# Point Mutations in a Nanobody Against the CRISPR Endoribonuclease Csm3

The target is the bacterial CRISPR system Cms endoribonuclease Csm3, and the binder is a nanobody. Each chain is numbered sequentially from its first residue, without an antibody numbering scheme.

Target: MKLKKYLSLTGVLHCKTQLRIGGTKDGIVEPGGVDNPIIRHPVTSLPYVPGSSIKGKMRSLLELDKETGSNIRDNGKPCECGACLVCKVFGSHGMNNKEITRILVRDCPVTQESETTLRELQAEKGMNFADIKSENIINRKTGTTIKGGLRTQETIPAGTQFSLTITVKLFDNDNEEKITEFVRKGLSLLEKDYLGGSGSRGYGQVEIKNLEIKEL

Starting nanobody, the first baseline: QVQLVESGGGLVQAGDSLRLSCAASGRTSKFNTDGWFRQALGKEREFVAVIYPIPDSTYYTDSVKGRFTISRDNAKNTVYLQMNSLKPEDTAVYYCARADSSRVSDGYSPDDYDYWGQGTQVTVSS

A model of the two together, with the target as the first chain:
Amino acid sequence: MKLKKYLSLTGVLHCKTQLRIGGTKDGIVEPGGVDNPIIRHPVTSLPYVPGSSIKGKMRSLLELDKETGSNIRDNGKPCECGACLVCKVFGSHGMNNKEITRILVRDCPVTQESETTLRELQAEKGMNFADIKSENIINRKTGTTIKGGLRTQETIPAGTQFSLTITVKLFDNDNEEKITEFVRKGLSLLEKDYLGGSGSRGYGQVEIKNLEIKEL
Amino acid sequence: QVQLVESGGGLVQAGDSLRLSCAASGRTSKFNTDGWFRQALGKEREFVAVIYPIPDSTYYTDSVKGRFTISRDNAKNTVYLQMNSLKPEDTAVYYCARADSSRVSDGYSPDDYDYWGQGTQVTVSS
Repeated sequence: MKLKKYLSLTGVLHCKTQLRIGGTKDGIVEPGGVDNPIIRHPVTSLPYVPGSSIKGKMRSLLELDKETGSNIRDNGKPCECGACLVCKVFGSHGMNNKEITRILVRDCPVTQESETTLRELQAEKGMNFADIKSENIINRKTGTTIKGGLRTQETIPAGTQFSLTITVKLFDNDNEEKITEFVRKGLSLLEKDYLGGSGSRGYGQVEIKNLEIKEL
Repeated sequence: QVQLVESGGGLVQAGDSLRLSCAASGRTSKFNTDGWFRQALGKEREFVAVIYPIPDSTYYTDSVKGRFTISRDNAKNTVYLQMNSLKPEDTAVYYCARADSSRVSDGYSPDDYDYWGQGTQVTVSS
């Protein structure tokens, strides 16, 4: 099995609603910062969408789709059968069922237009490239607010746009149309669902705009 | 304090085009989220289109995608709605609305908006 070519799927990830992808505090956080920050580039402090968040969500949605023939394993982990289209495209690490992933979903930086506007908002209004929201934390057993249960959370503003890039590796025994159609299906399912946290509150709805395929 | 005034409504035939304008006056900012909503007789006000402060960041309700285009001229402090291929179902009073983008959750909810125009009637005859 030899590598035949690379394709690049490019587009714009448009936030239809606020988007929350929680950070692990990989950058420097100022004293008195928010309780639940978003993920940011450690040098620029600009928000980005991790490629792994997109890839993981696409895989999960495709595994749940009845037409793919894939199953989530009993423990809730991804399919490792090595035979389904999910395993072929997204990869499998099973001992006897190895498949090399066909796709690389790159981290999605903000578009240049989004960056310019976010920096202007920072300069004028002091926003750190995000909205800050206060939300009550509810005790699930009592239905009442937990003591000290008002927390601040960062969100990426609605209308923010990110550059989406998916690289597709095609080997000489691969069906290009089948693989690219499967990737498009994963993106379409993502548009119908949500990305990031708080989806039940209406966060994380996105649209993929201007999707193009080019041979590299 | 911001005031919004719509113009450009009228009576047209199905298939025609109209361009609505929404002139804003008062406090100026370039970080506005601007939207168009419409209300047909006896129905709830519904979302039509939104434009965010980020250039070319727009979103439309499904029934108008490909036919309507929202745009903004910051120098004139005016928001436009270009409506092509009009249908009788587009008959409504059209309202423009404006909000500070730092407070907008999605741009489709009327509650996101601080300021509203008086509305302009669009009537599309079959």

The structures and the changes in binding described here are a computational model's predictions; none of them was observed in an experiment.

## D56→Y

The first design replaced D56, in the nanobody's CDR2, with tyrosine. In the baseline, D56 made only marginal contact with the target's Q161.

D56→Y was likely a setback, and a large one: predicted binding fell far below the baseline, which stayed unchanged. The model found no dependable placement for this binder, so Y56 has no contacts to describe. Tyrosine is much bulkier than aspartate and lacks its charge, which may have mattered, but the old contact was too slight to explain so large a drop.

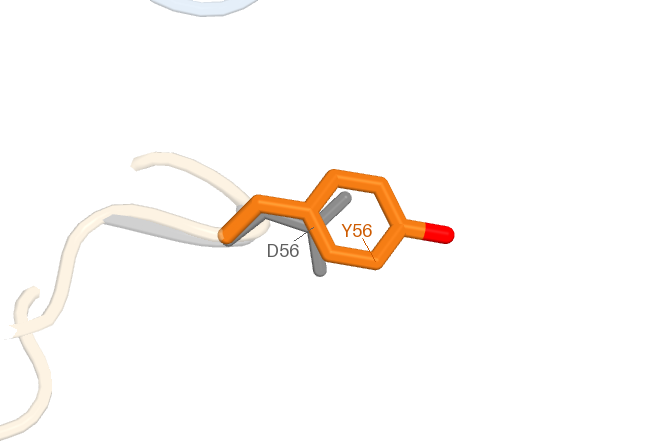
D56→Y, with the old side chain in gray and the new one in orange; target residues are blue in these close-ups, but none lies near enough to be drawn here. Here and below, any dashes link polar atoms that lie close in one sampled model; the text follows the consensus of the predictions, so the two can differ.

## I54→N with S102→R

This design carried two mutations. I54, in CDR2, rested against the target's E113, S114, T117 and T160, and became asparagine. S102, in CDR3, touched the target's M127 and became arginine.

Introducing I54→N and S102→R was predicted to lower binding to the target by a wide margin, so neither was kept. No trustworthy pose emerged for the pair. Asparagine is polar and gives up isoleucine's greasy surface, while arginine brings bulk and charge to a place held by a small serine. Either change could have done the damage, and this design cannot separate them.

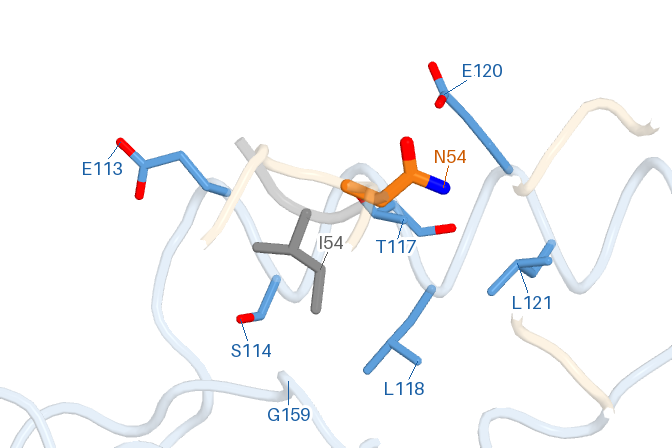
I54→N laid onto the earlier design's pose, near the target's E113, S114, T117, L118, E120, L121 and G159.

## S57→V

S57, also in CDR2, used its side chain to hydrogen-bond to the backbone of the target's G159. The mutation put valine there.

The way I see it, S57→V was a loss for binding, with the model predicting a much weaker binder than the baseline, which was retained. It could not place the variant with confidence. Valine has no hydroxyl with which to remake the hydrogen bond, and it is also bulkier than serine; either property may have counted against it.

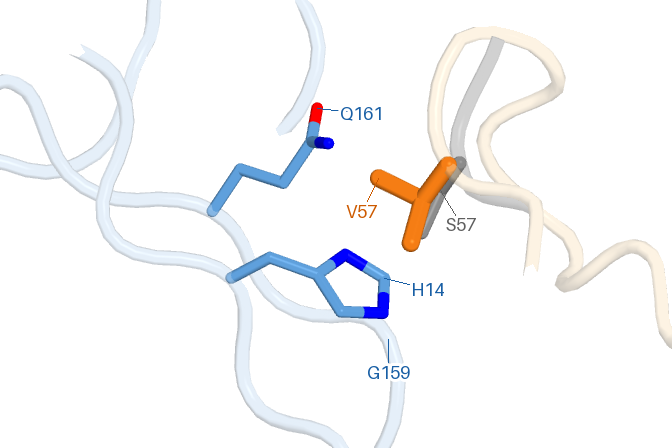
S57→V laid onto the earlier design's pose, with the target's H14, G159 and Q161.

## Y52→G

Y52, in CDR2, laid its aromatic side chain against the target's H14, A158 and G159. Glycine took its place.

Y52→G was likely a setback, with predicted binding far worse than the baseline's, and the tyrosine was kept. The modelled complex was too uncertain to yield new contacts. The plainest inference is that glycine, having no side chain, could not replace the surface that tyrosine had offered.

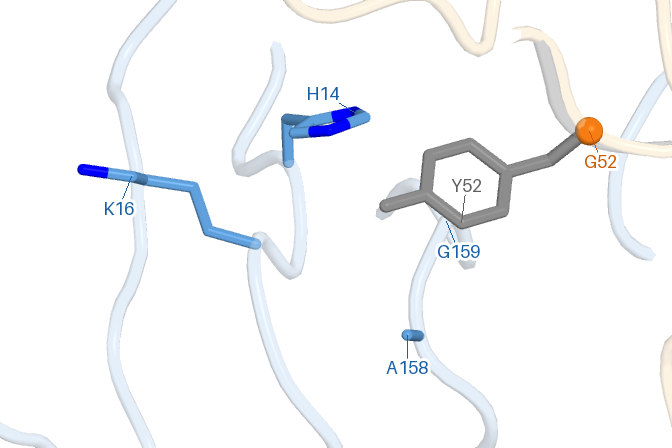
Y52→G laid onto the earlier design's pose, with the target's H14, K16, A158 and G159.

## S57→T

This design returned to S57 and its side-chain hydrogen bond to the backbone of the target's G159. Threonine keeps serine's hydroxyl and adds a methyl group.

Introducing S57→T was predicted to lower binding to the target, again by a large amount, so S57 remained. The model gave no reliable pose. Because threonine can still hydrogen-bond, a missing hydroxyl cannot be the whole story at this position. Added bulk is common to threonine and valine, and may be what the site tolerates poorly.

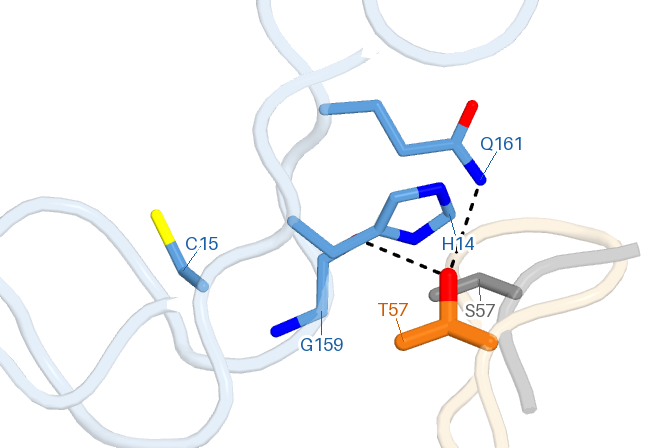
S57→T, with the target's H14, C15, G159 and Q161.

## D100→W

D100, in CDR3, formed a salt bridge with the target's K125. The mutation exchanged this small, negatively charged residue for tryptophan.

The way I see it, D100→W was a loss for binding: the predicted drop was large, and the baseline stood. No settled arrangement of the complex came out of the model. Tryptophan is large and uncharged, so it could not have restored the salt bridge, a likely part of the cost.

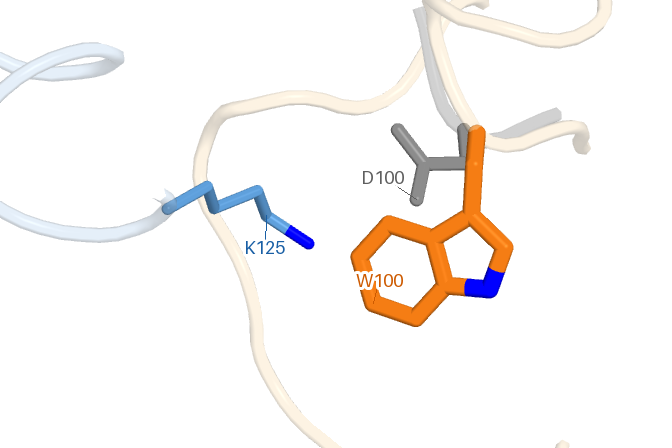
D100→W, beside the target's K125.

## R103→E

R103, in CDR3, lay at the edge of contact with the target's K133. Glutamate reversed its charge.

R103→E was likely a setback, predicted to bind far less well than the baseline, and it was not carried forward. The variant's pose was too unsure to interpret. On charge alone, glutamate might seem the better neighbor for a lysine, so the known contacts do not explain this result.

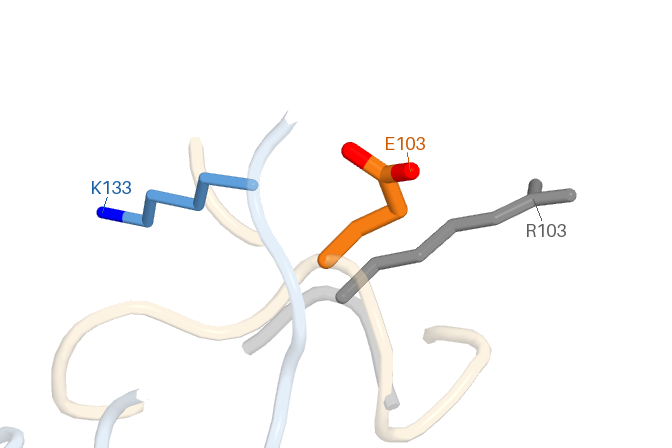
R103→E, near the target's K133.

## V104→G

V104, in CDR3, made only slight contact with the target's Q18 and D131. This mutation removed its side chain altogether, leaving glycine.

Introducing V104→G was predicted to raise binding to the target, a plain gain, and the design became the new baseline. The backbone of G104 now hydrogen-bonded to Q18 and K133. Elsewhere, F31 gained contact with T117 and K125, and I54 with Q161, while Y52 lost H14, I54 lost E113, and Y59 lost its hydrogen bond to K16. Glycine's small size and flexibility may have let the loop's backbone come closer to the target.

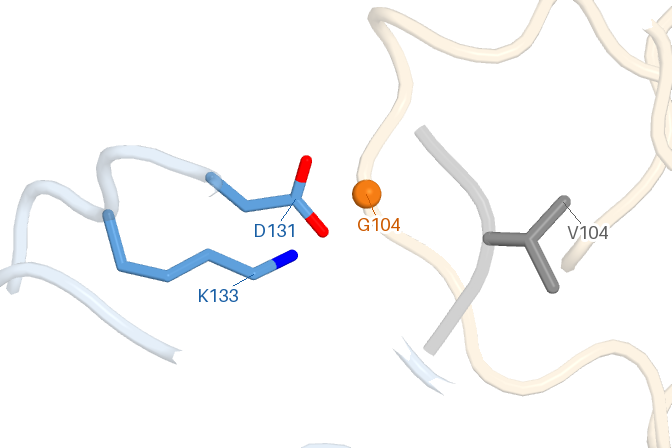
V104→G, with the target's D131 and K133.

## D34→V with Y108→P

Two mutations were added to the V104→G baseline. D34, in CDR1, had no steady contact with the target and became valine. Y108, in CDR3, rested on the target's K16 and hydrogen-bonded through its side chain to that residue's backbone; it became proline.

The way I see it, the pair was a loss for binding, plainly though not drastically in the model's prediction, and the baseline was unchanged. P108 kept only a faint contact with K16, and V34 still touched nothing steadily. New hydrogen bonds from Y52 to the backbone of K16, from S57 to H14, and from the backbone of D100 to K125 did not make up the difference. Proline lacks tyrosine's ring and hydroxyl, which may account for some of the loss, but D34→V cannot be excluded.

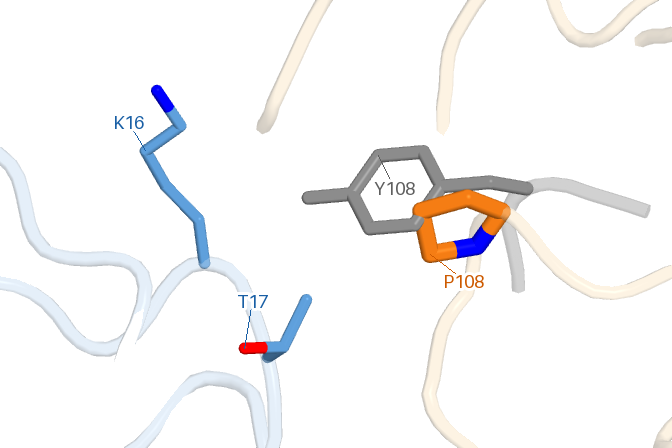
Y108→P, with the target's K16 and T17.

## K30→H with Y59→F

K30, in CDR1, formed a salt bridge with the target's E120 and was changed to histidine. Y59, in CDR2, lay against H14, C15 and K16, and its side chain hydrogen-bonded to the backbone of C15. It became phenylalanine, which is tyrosine without the hydroxyl.

Together, K30→H and Y59→F were likely a setback, with predicted binding far below the baseline, and both were dropped. The model offered no pose firm enough to read. Histidine is less dependably charged than lysine, and phenylalanine cannot hydrogen-bond through its side chain, so either may have contributed.

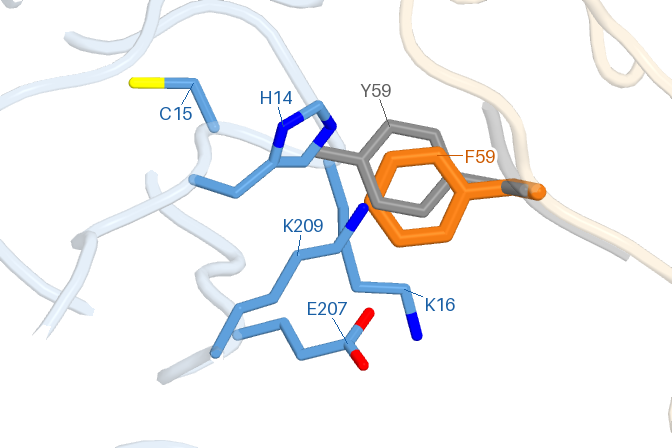
Y59→F, with the target's H14, C15, K16, E207 and K209.

## Y59→S

Here Y59 was changed alone, to serine. The starting point was the same: contact with the target's H14, C15 and K16, and a side-chain hydrogen bond to the backbone of C15. Serine gives up the ring but keeps a hydroxyl.

Introducing Y59→S was predicted to raise binding to the target by a large margin, and it joined V104→G in the new baseline. S59 hydrogen-bonded to H14. Nearby, the backbone of T58 also hydrogen-bonded to H14, D106 reached A158, and I54 regained E113. F31 lost T117, and both I54 and P55 lost Q161. A small polar side chain may simply fit this spot better than a large ring.

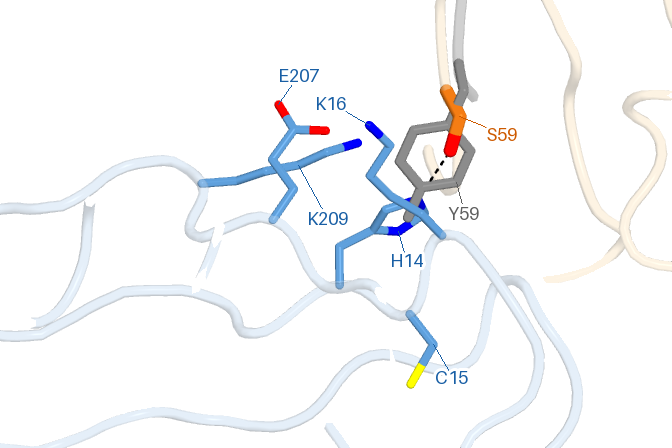
Y59→S, with the target's H14, C15, K16, E207 and K209.

## Y52→G with Y108→L

This design changed two tyrosines. Y52 lay against the target's H14, A158 and G159, and became glycine. Y108 touched K16 and T17, with a side-chain hydrogen bond to the backbone of K16, and became leucine.

The way I see it, this pair was a loss for binding, and the predicted fall was large; the baseline kept both tyrosines. No credible pose was available for the double mutant. Both changes remove an aromatic ring and a hydroxyl. Y52→G had also fared badly alone in the starting design, but the share due to Y108→L remains unknown.

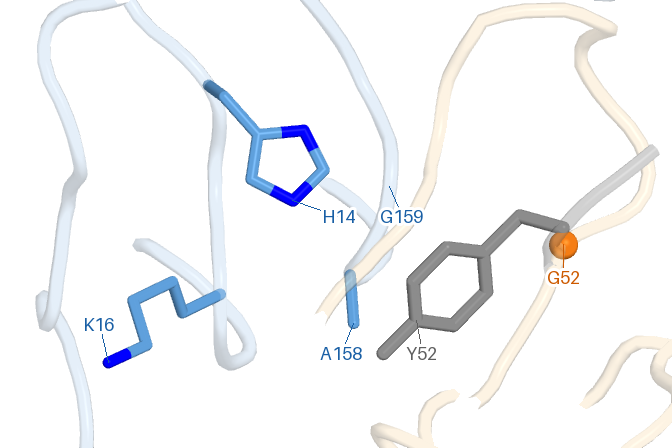
Y52→G laid onto the earlier design's pose, with the target's H14, K16, A158 and G159.

## P55→A with A99→G

P55, in CDR2, touched the target's E113 and was replaced by alanine. A99, in CDR3, had no steady contact with the target and was replaced by glycine.

P55→A with A99→G was likely an improvement, a plain one by prediction, and both mutations entered the baseline. A55 still touched E113, and its backbone now hydrogen-bonded to T117. I54 shifted, gaining L118, P157 and G159 while losing E113 and T160. G99 made no steady contact. Alanine is smaller and less rigid than proline, which may have helped the loop settle, but the two mutations were not tested apart.

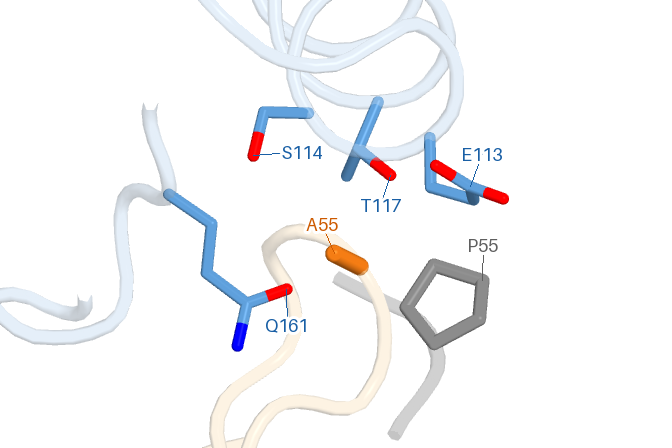
P55→A, with the target's E113, S114, T117 and Q161.

## S59→R

The last design returned to S59, which hydrogen-bonded to the target's H14, and replaced it with arginine.

Introducing S59→R was predicted to lower binding to the target substantially, so serine stayed. The model could not settle on a placement for the variant. Arginine is far larger than serine and positively charged, a likely poor match for a site close to K16.

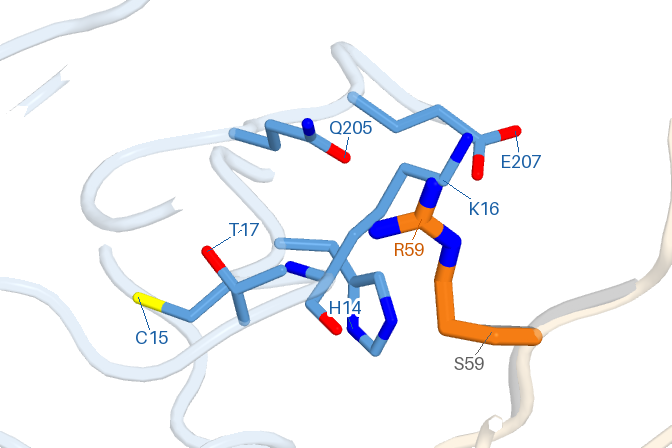
S59→R laid onto the earlier design's pose, with the target's H14, C15, K16, T17, Q205 and E207.

## The Final Design

The best design overall was the last baseline, carrying V104→G, Y59→S, P55→A and A99→G. It was predicted to bind far better than the starting nanobody.

Final nanobody: QVQLVESGGGLVQAGDSLRLSCAASGRTSKFNTDGWFRQALGKEREFVAVIYPIADSTSYTDSVKGRFTISRDNAKNTVYLQMNSLKPEDTAVYYCARGDSSRGSDGYSPDDYDYWGQGTQVTVSS

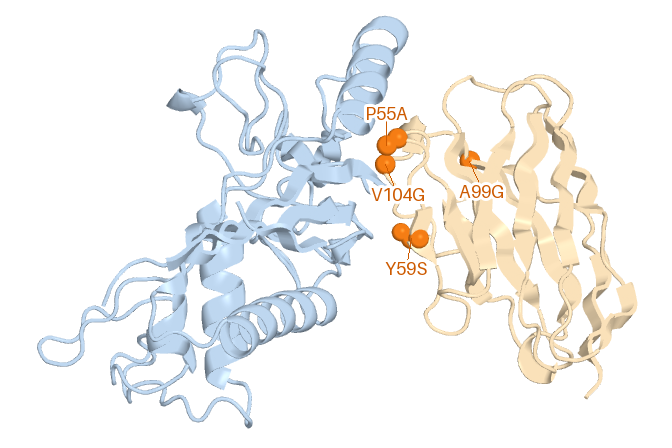
The whole final complex, with the target in pale blue, the nanobody in pale orange and the side chains that differ from the start shown as orange spheres.

## What This Target Wants from a Binder

The predictions favor a CDR2 that fits closely around the target's H14, A158 and G159. Position 52 favors tyrosine's broad aromatic surface over glycine. Position 57 favors serine: small, and able to hydrogen-bond to the backbone of G159. Even threonine's extra methyl was predicted to be costly. Position 59 also favors a small polar residue, with serine ahead of tyrosine and arginine; phenylalanine did poorly too, though only alongside K30→H.

Isoleucine at 54 appears to suit its mixed surroundings, which included L118 and P157 in the final design, but its replacement was tested only in a pair. Alanine at 55 looks favorable, with the same reservation because A99→G came with it.

In CDR3, the predictions favor a negative charge at 100 to meet K125, and glycine at 104, where the backbone can hydrogen-bond to Q18. Tyrosine at 108 engages K16, and both designs that lost it did worse, each with a second mutation present. Around the edge, K30 and K65 form modelled salt bridges with E124 and E207; K65 was never varied, and K30 never alone.

The main things to avoid are added bulk at 57, a large charged side chain at 59, and the loss of the ring at 52 or the charge at 100. D56 and R103 are also best left alone, although their slight contacts do not show why.